Interviewer: The binder covers a mostly helical surface of a bacterial antitoxin VbhA domain-containing protein, with an acidic stretch on one side and a tyrosine and lysine-rich tail on the other.

The target reads: MAGKKKTPEADQAVIGKVENKFSKEQLIASSRFQGRRDIIEALLEDGELYTVKAVEEKISSYMKGKVK

The starting 82-residue minibinder reads: SITVDEIIRLIEREIRRAKRRGENTVYYEAHLRLVRKYAPKLGPGEEMTEEEFMRRLRRAAPGLGQPVEMMRELLRELLAEQ

A model of the two together, with the target as the first chain:
Amino acid sequence: MAGKKKTPEADQAVIGKVENKFSKEQLIASSRFQGRRDIIEALLEDGELYTVKAVEEKISSYMKGKVK
Amino acid sequence: SITVDEIIRLIEREIRRAKRRGENTVYYEAHLRLVRKYAPKLGPGEEMTEEEFMRRLRRAAPGLGQPVEMMRELLRELLAEQ
């Protein structure tokens, strides 16, 4: 087993605040999005990272249907 | 009757229209990804009724209940604008 050194992403923060980003799998597993797993599966791409705020906004936009 | 490729083309058109109007594209992009993901199971190149398309989609993606039912509404919208 090769040892891997993880670089903490938070320690490389830019000026200002850094919002945490999560994978689709992490978001589906979270209690925050419990019951909306099918919507998350449809809305989010594999291999992309999202903030919680971005996901909530996507769900809201999606549930309204087409939006002007 | 419709094909999977025709449905994809119609959704792509709606995305272009939404972008030109400054409208968000979340609804259309989610359904485009869904159709592309399951296209191999929906009968690529095959003409089918809307009802047959939906039957196949429900079978192909059984864990996506609400997005799949919203796809039915999208299909009706796309075909009404033909």

How are its mutants judged?

Designer: Each is compared with the baseline, the best design so far. All structures and outcomes are computed, not measured.

Interviewer: Binder loop residue N24 grazes target S61, while Y28 in helix 2 has no steady partner. Should N24L+Y28K be avoided?

Designer: Yes, predicted binding drops sharply. No reliable bound arrangement emerges, so contacts cannot tell us which mutation is responsible.

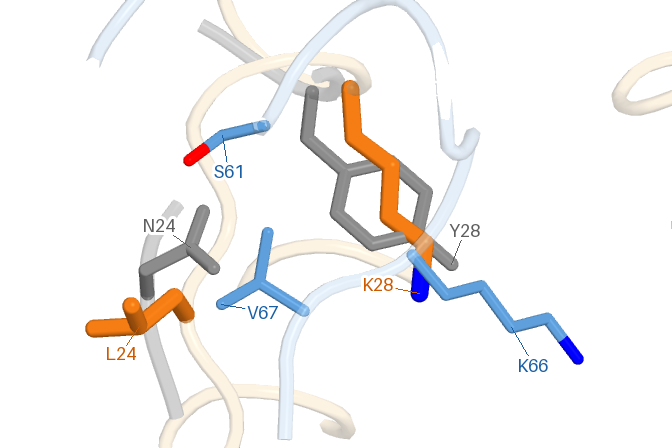
N24L+Y28K near target S61, K66 and V67, with old side chains gray, new ones orange and target residues blue. In every panel, a dashed line is a polar contact in that particular model; only those that persist from model to model count as bonds in the text.

Interviewer: Binder Y27 in helix 2 lies against target Y62, G65 and K66, and E77 in helix 4 brushes that lysine. Would you expect Y27K+E77Y to destabilise the complex?

Designer: Yes, it is predicted to be less stable. K27 keeps target Y62 and hydrogen-bonds to the G65 backbone but loses K66, while Y77 meets target V67 and K68. Losing the broad ring at 27 may outweigh those gains.

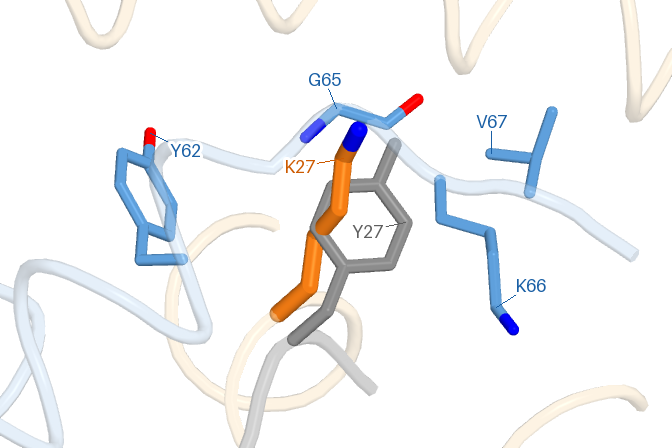
Y27K beside target Y62, G65, K66 and V67.

Interviewer: Binder E23 sits in a loop without lasting target contact. Does the E23K mutant hold on as well as before?

Designer: Yes, about as well in the prediction. K23 reaches target V67, and binder K37 no longer sits near the like-charged target K24, but neither seems to matter much. The baseline stays.

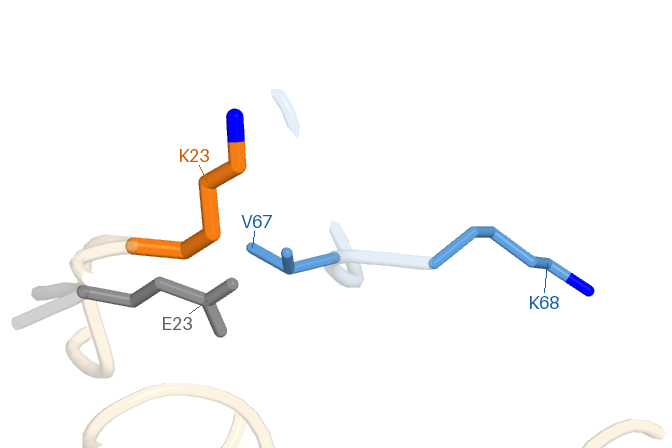
E23K with target V67 and K68.

Interviewer: Binder Q66 in helix 4 touches target I39 and hydrogen-bonds through its backbone to target D38. Is binding preserved, improved or reduced following Q66R?

Designer: Predicted binding improves, and Q66R joins the baseline. Arginine keeps those contacts, adding packing and a salt bridge with target D38 and a hydrogen bond to the target G35 backbone. Its reach and positive charge probably suit this acidic spot, although binder R33 loses its salt bridge to target E45.

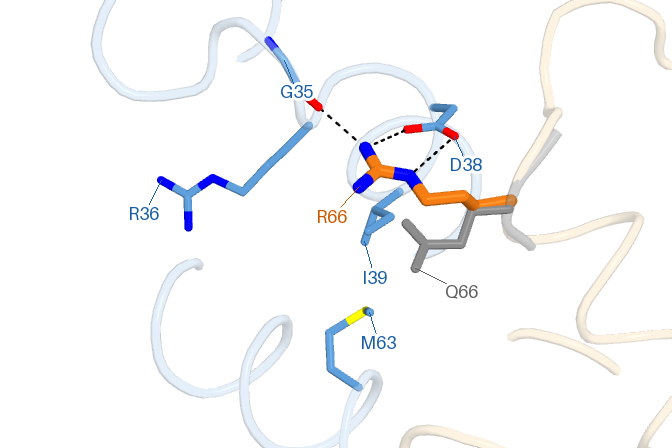
Q66R among target G35, R36, D38, I39 and M63.

Interviewer: Binder Y28 now rests on target K66, and R66 engages target G35, D38 and I39. Assume Y28Q+R66N is introduced. Is binding predicted to drop?

Designer: Yes, it is. N66 hydrogen-bonds to target D38 but loses the salt bridge and the G35 bond, while Q28 has no steady contact. A short neutral amide seems a poor substitute for arginine, though either mutation could contribute.

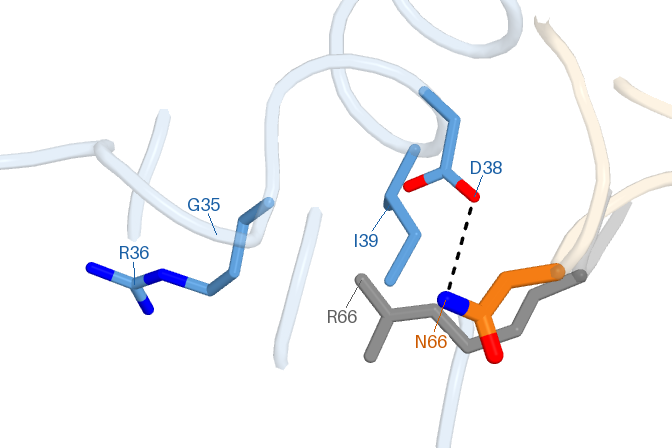
R66N beside target G35, R36, D38 and I39.

Interviewer: Next to R66 and its salt bridge, binder P67 sits on target D38 and A42. Which way does affinity move with R66A+P67L?

Designer: Steeply downward, as modelled. A66 hardly reaches target D38. L67 touches target A42 and Y62, while binder H31 and M70 stop packing against that tyrosine. Alanine removes the polar network, and leucine may disturb the neighbouring fit.

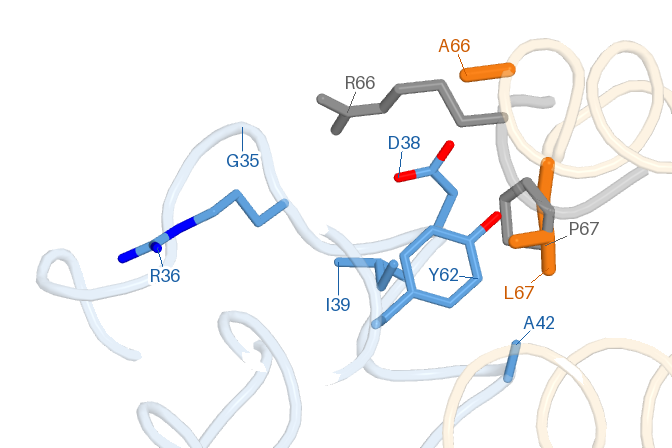
R66A+P67L with target G35, R36, D38, I39, A42 and Y62.

Interviewer: Binder N24 only skims target S61, whereas R66 bonds to target G35 and D38. Should N24H+R66I be avoided?

Designer: Yes, computed binding falls a long way. H24 gains a hydrogen bond to the target S61 backbone. I66 keeps packing and its backbone bond to target D38, but its hydrocarbon side chain cannot make arginine's polar contacts, plausibly the greater cost.

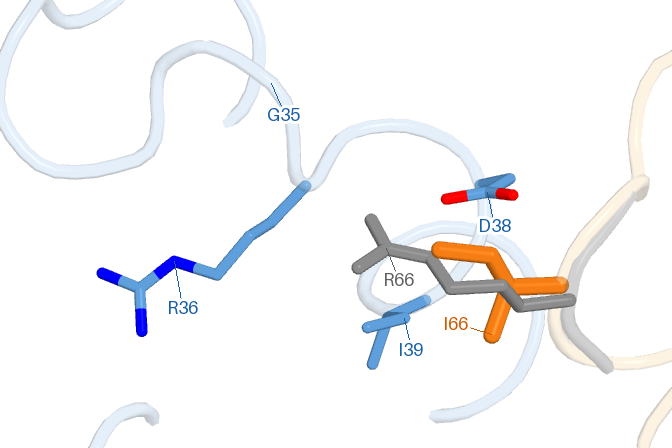
R66I near target G35, R36, D38 and I39.

Interviewer: Binder Y27 covers target Y62, G65 and K66, while R66 holds the region around target D38. Would you expect Y27D+R66P to destabilise the complex?

Designer: Yes, severely, according to the prediction. The binder has no dependable placement, so any explanation is tentative. Aspartate removes an aromatic surface, and proline lacks both arginine's charge and a backbone hydrogen to donate.

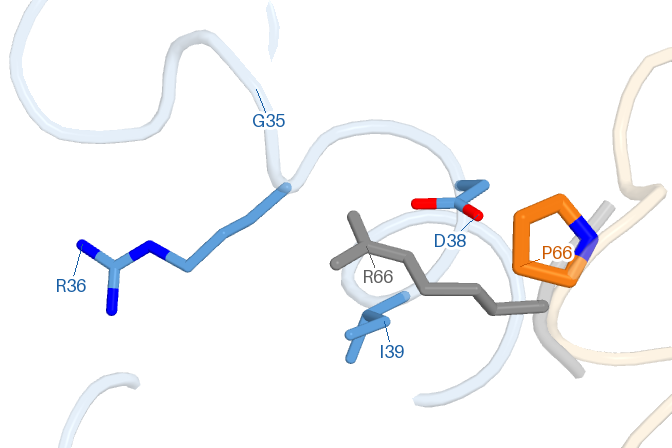
R66P laid onto the baseline's pose, beside target G35, R36, D38 and I39.

Interviewer: Along helix 2 from Y27 and its contacts around target Y62, binder R33 touches target E45 and hydrogen-bonds to the L43 backbone. Does Y27W+R33K hold on as well as before?

Designer: No, it is predicted to hold less well. W27 keeps the same partners, and K33 forms a salt bridge with target E45 but loses the L43 bond. Arginine's hydrogen bonding may matter beyond its charge, though tryptophan's bulk could also hurt.

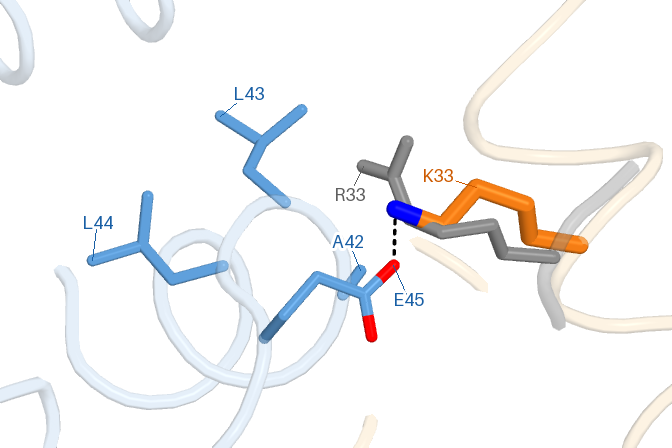
R33K alongside target A42, L43, L44 and E45.

Interviewer: Binder V4 in helix 1 has no steady target contact, and M70 in helix 4 leans on target Y62. Does V4T+M70N preserve, improve or reduce binding?

Designer: It improves predicted binding, and both mutations carry forward. N70 hydrogen-bonds to target Y62 and touches K66, while binder N24 gains a bond to the target S61 backbone. An amide suits tyrosine's hydroxyl, making N70 the likelier explanation, but T4, still without contacts, could act indirectly.

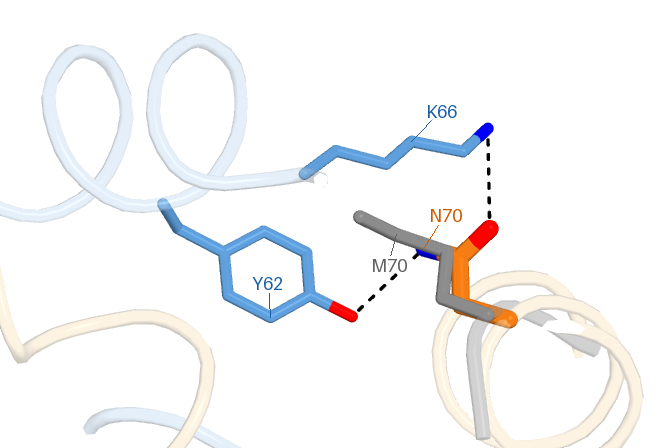
M70N with target Y62 and K66.

Interviewer: Binder I15, also in helix 1, has no regular partner on the target. Assume I15V is introduced. Is binding predicted to drop?

Designer: No, it is predicted to stay about level. Valine has no partner either, so trimming one carbon probably leaves the interface alone. The baseline keeps I15.

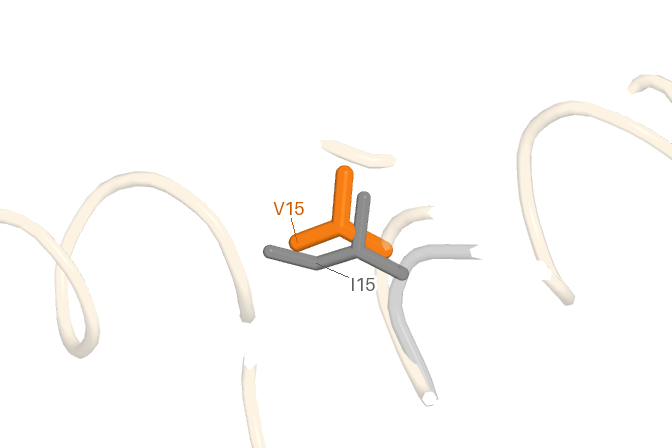
I15V, with no target residue close enough to draw.

Interviewer: Binder R66 still engages target G35, D38 and I39. Which direction does affinity move with R66I alone?

Designer: Downward, in the prediction. Isoleucine retains packing and the backbone bond to target D38, but loses the salt bridge, the G35 bond and the I39 contact. This single mutation supports the idea that arginine's side chain matters in itself.

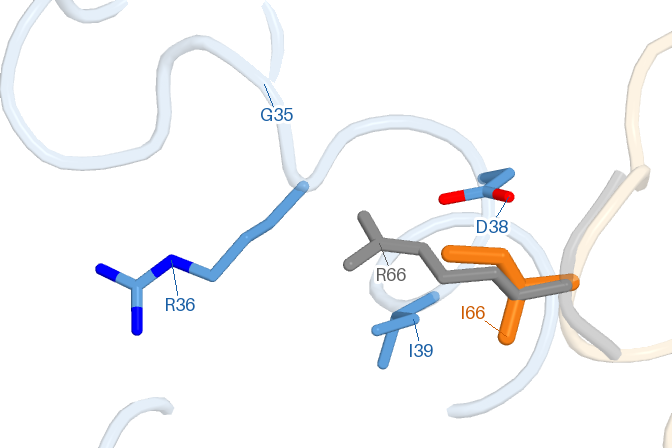
R66I against target G35, R36, D38 and I39.

Interviewer: Binder V26 in helix 2 nestles against target S61 and Y62. Should V26Y be avoided?

Designer: Yes, modelled binding is far weaker. Y26 touches target S61 but loses Y62. The ring is probably too large for a space that compact valine fits.

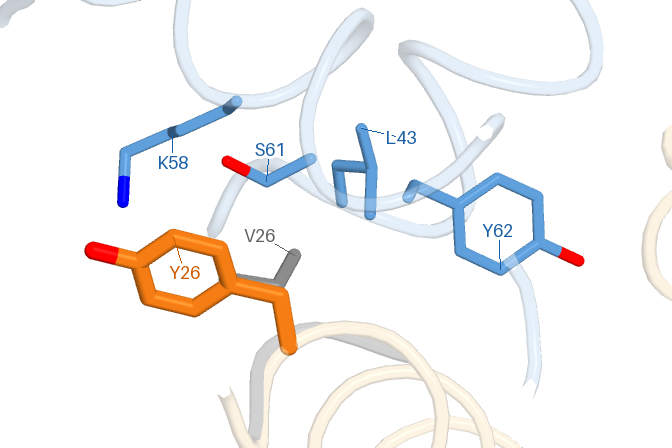
V26Y among target L43, K58, S61 and Y62.

Interviewer: Binder loop residue L64 lies on target D38 and E41, and binder G65 in helix 4 just brushes that aspartate. Would you expect L64F+G65W to destabilise the complex?

Designer: Yes, lower stability is expected. F64 shifts to target E41 and A42, W65 meets target D38, and binder K37 loses its salt bridge to target E41. Two large rings may unsettle this corner despite making contacts.

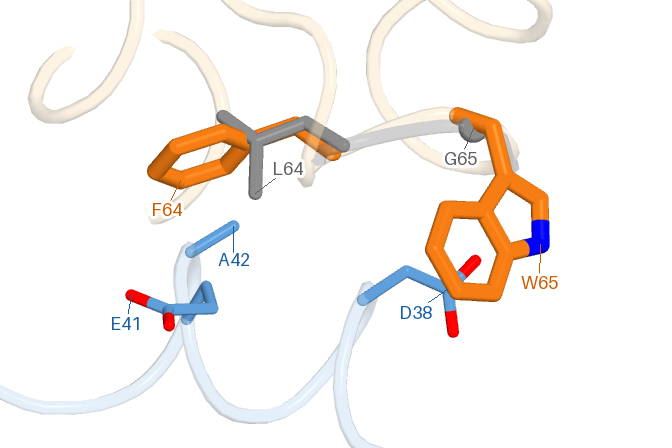
L64F+G65W beside target D38, E41 and A42.

Interviewer: In helix 4, binder E73 grazes target K66, and E77 now rests against target K68. Does E73P+E77A hold on as well as before?

Designer: Yes, and it is predicted to hold better, so both enter the baseline. P73 sits against target K68, A77 skims V67, and binder Y27 gains contact with that valine. The tail may settle better on a less polar surface. That is uncertain, since acids usually suit lysines and proline often strains helices, and neither mutation is tested alone.

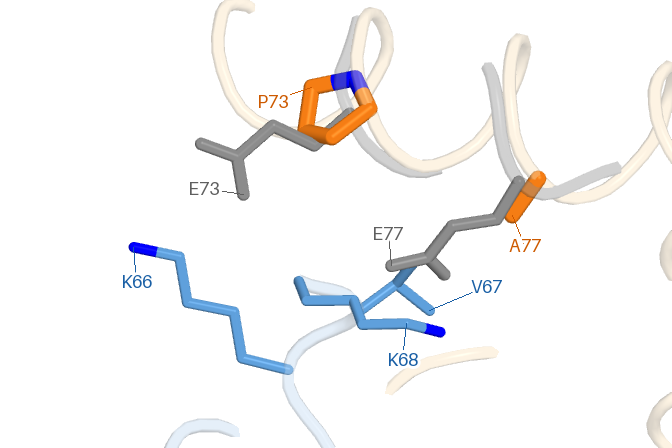
E73P+E77A near target K66, V67 and K68.

Interviewer: Binder R66 retains its network with target G35, D38 and I39. Is binding preserved, improved or reduced following R66Y?

Designer: Greatly reduced, as computed. Y66 keeps the backbone bond to target D38 and contact with I39, and newly touches target M63 and hydrogen-bonds to target K66. Those additions apparently cannot replace the lost salt bridge and bond to target G35.

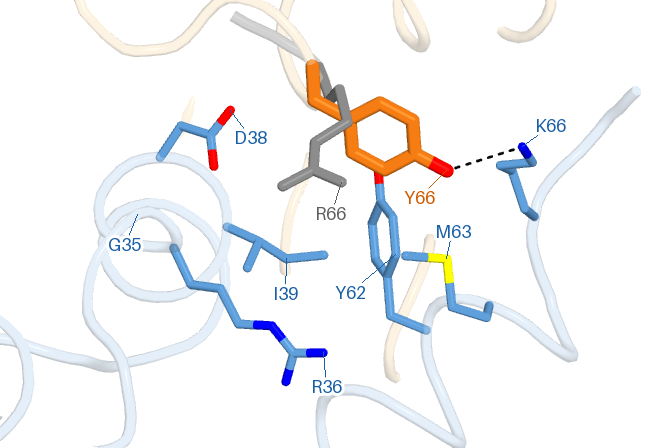
R66Y with target G35, R36, D38, I39, Y62, M63 and K66.

Interviewer: Binder N24 hydrogen-bonds to the target S61 backbone, and L64 now spans target D38, E41 and A42. Assume N24L+L64K is introduced. Is binding predicted to drop?

Designer: Yes, by a large margin. L24 still touches target S61 but loses the hydrogen bond, and K64 has no stable contact despite the nearby acids. Losing either the amide's bond or leucine's packing could explain it.

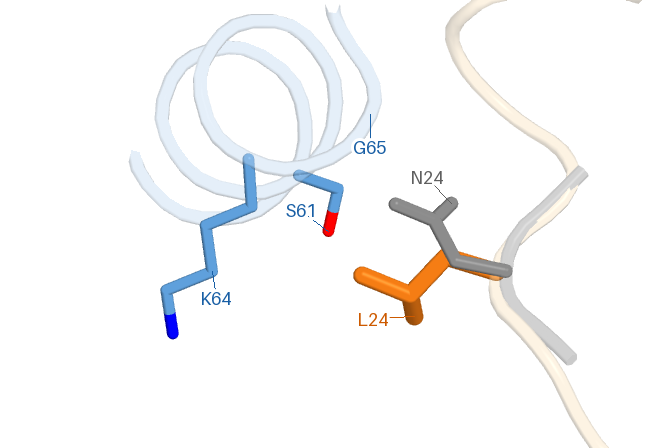
N24L beside target S61, K64 and G65.

Interviewer: Which design comes out best overall?

Designer: The one carrying V4T+Q66R+M70N+E73P+E77A. It is predicted to bind far better than the start, with a confidently modelled interface.

Its sequence is: SITTDEIIRLIEREIRRAKRRGENTVYYEAHLRLVRKYAPKLGPGEEMTEEEFMRRLRRAAPGLGRPVENMRPLLRALLAEQ

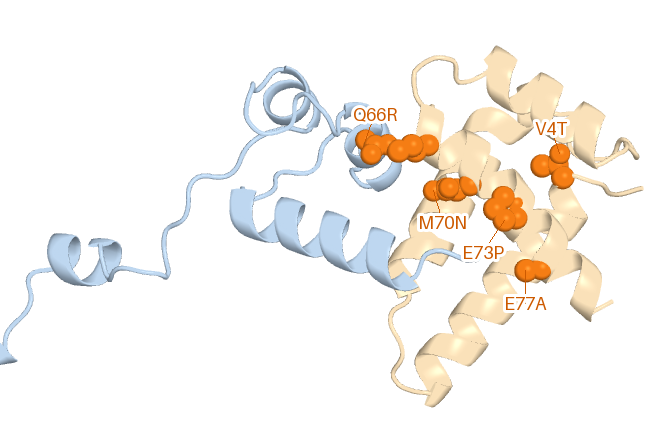
The final complex, with the target pale blue, the binder pale orange and side chains that differ from the start as orange spheres.

Interviewer: What does this target want from a binder?

Designer: On the acidic side, the predictions most clearly favour arginine at binder 66, reaching both target D38 and the G35 backbone. They also favour keeping binder L64 and P67 for packing around target D38 and A42, and binder R33 for backbone hydrogen bonds and pairing with target E45, though that evidence comes from paired mutations.

Around target Y62, they favour compact valine at binder 26, tyrosine at 27, and hydrogen-bonding partners in N70 and the unchanged H31. Binder N24 supplies an amide for the target S61 backbone, and the small nonpolar pair P73 and A77 suits the target's tail.

The predictions argue against replacing binder R66, putting a large ring at 26, or crowding 64 and 65 with aromatics. Mutants that include a charge at 27 or 64, or leucine at 24, also fare poorly. New contacts alone are no guarantee, so the favoured course is to add them while preserving this fit.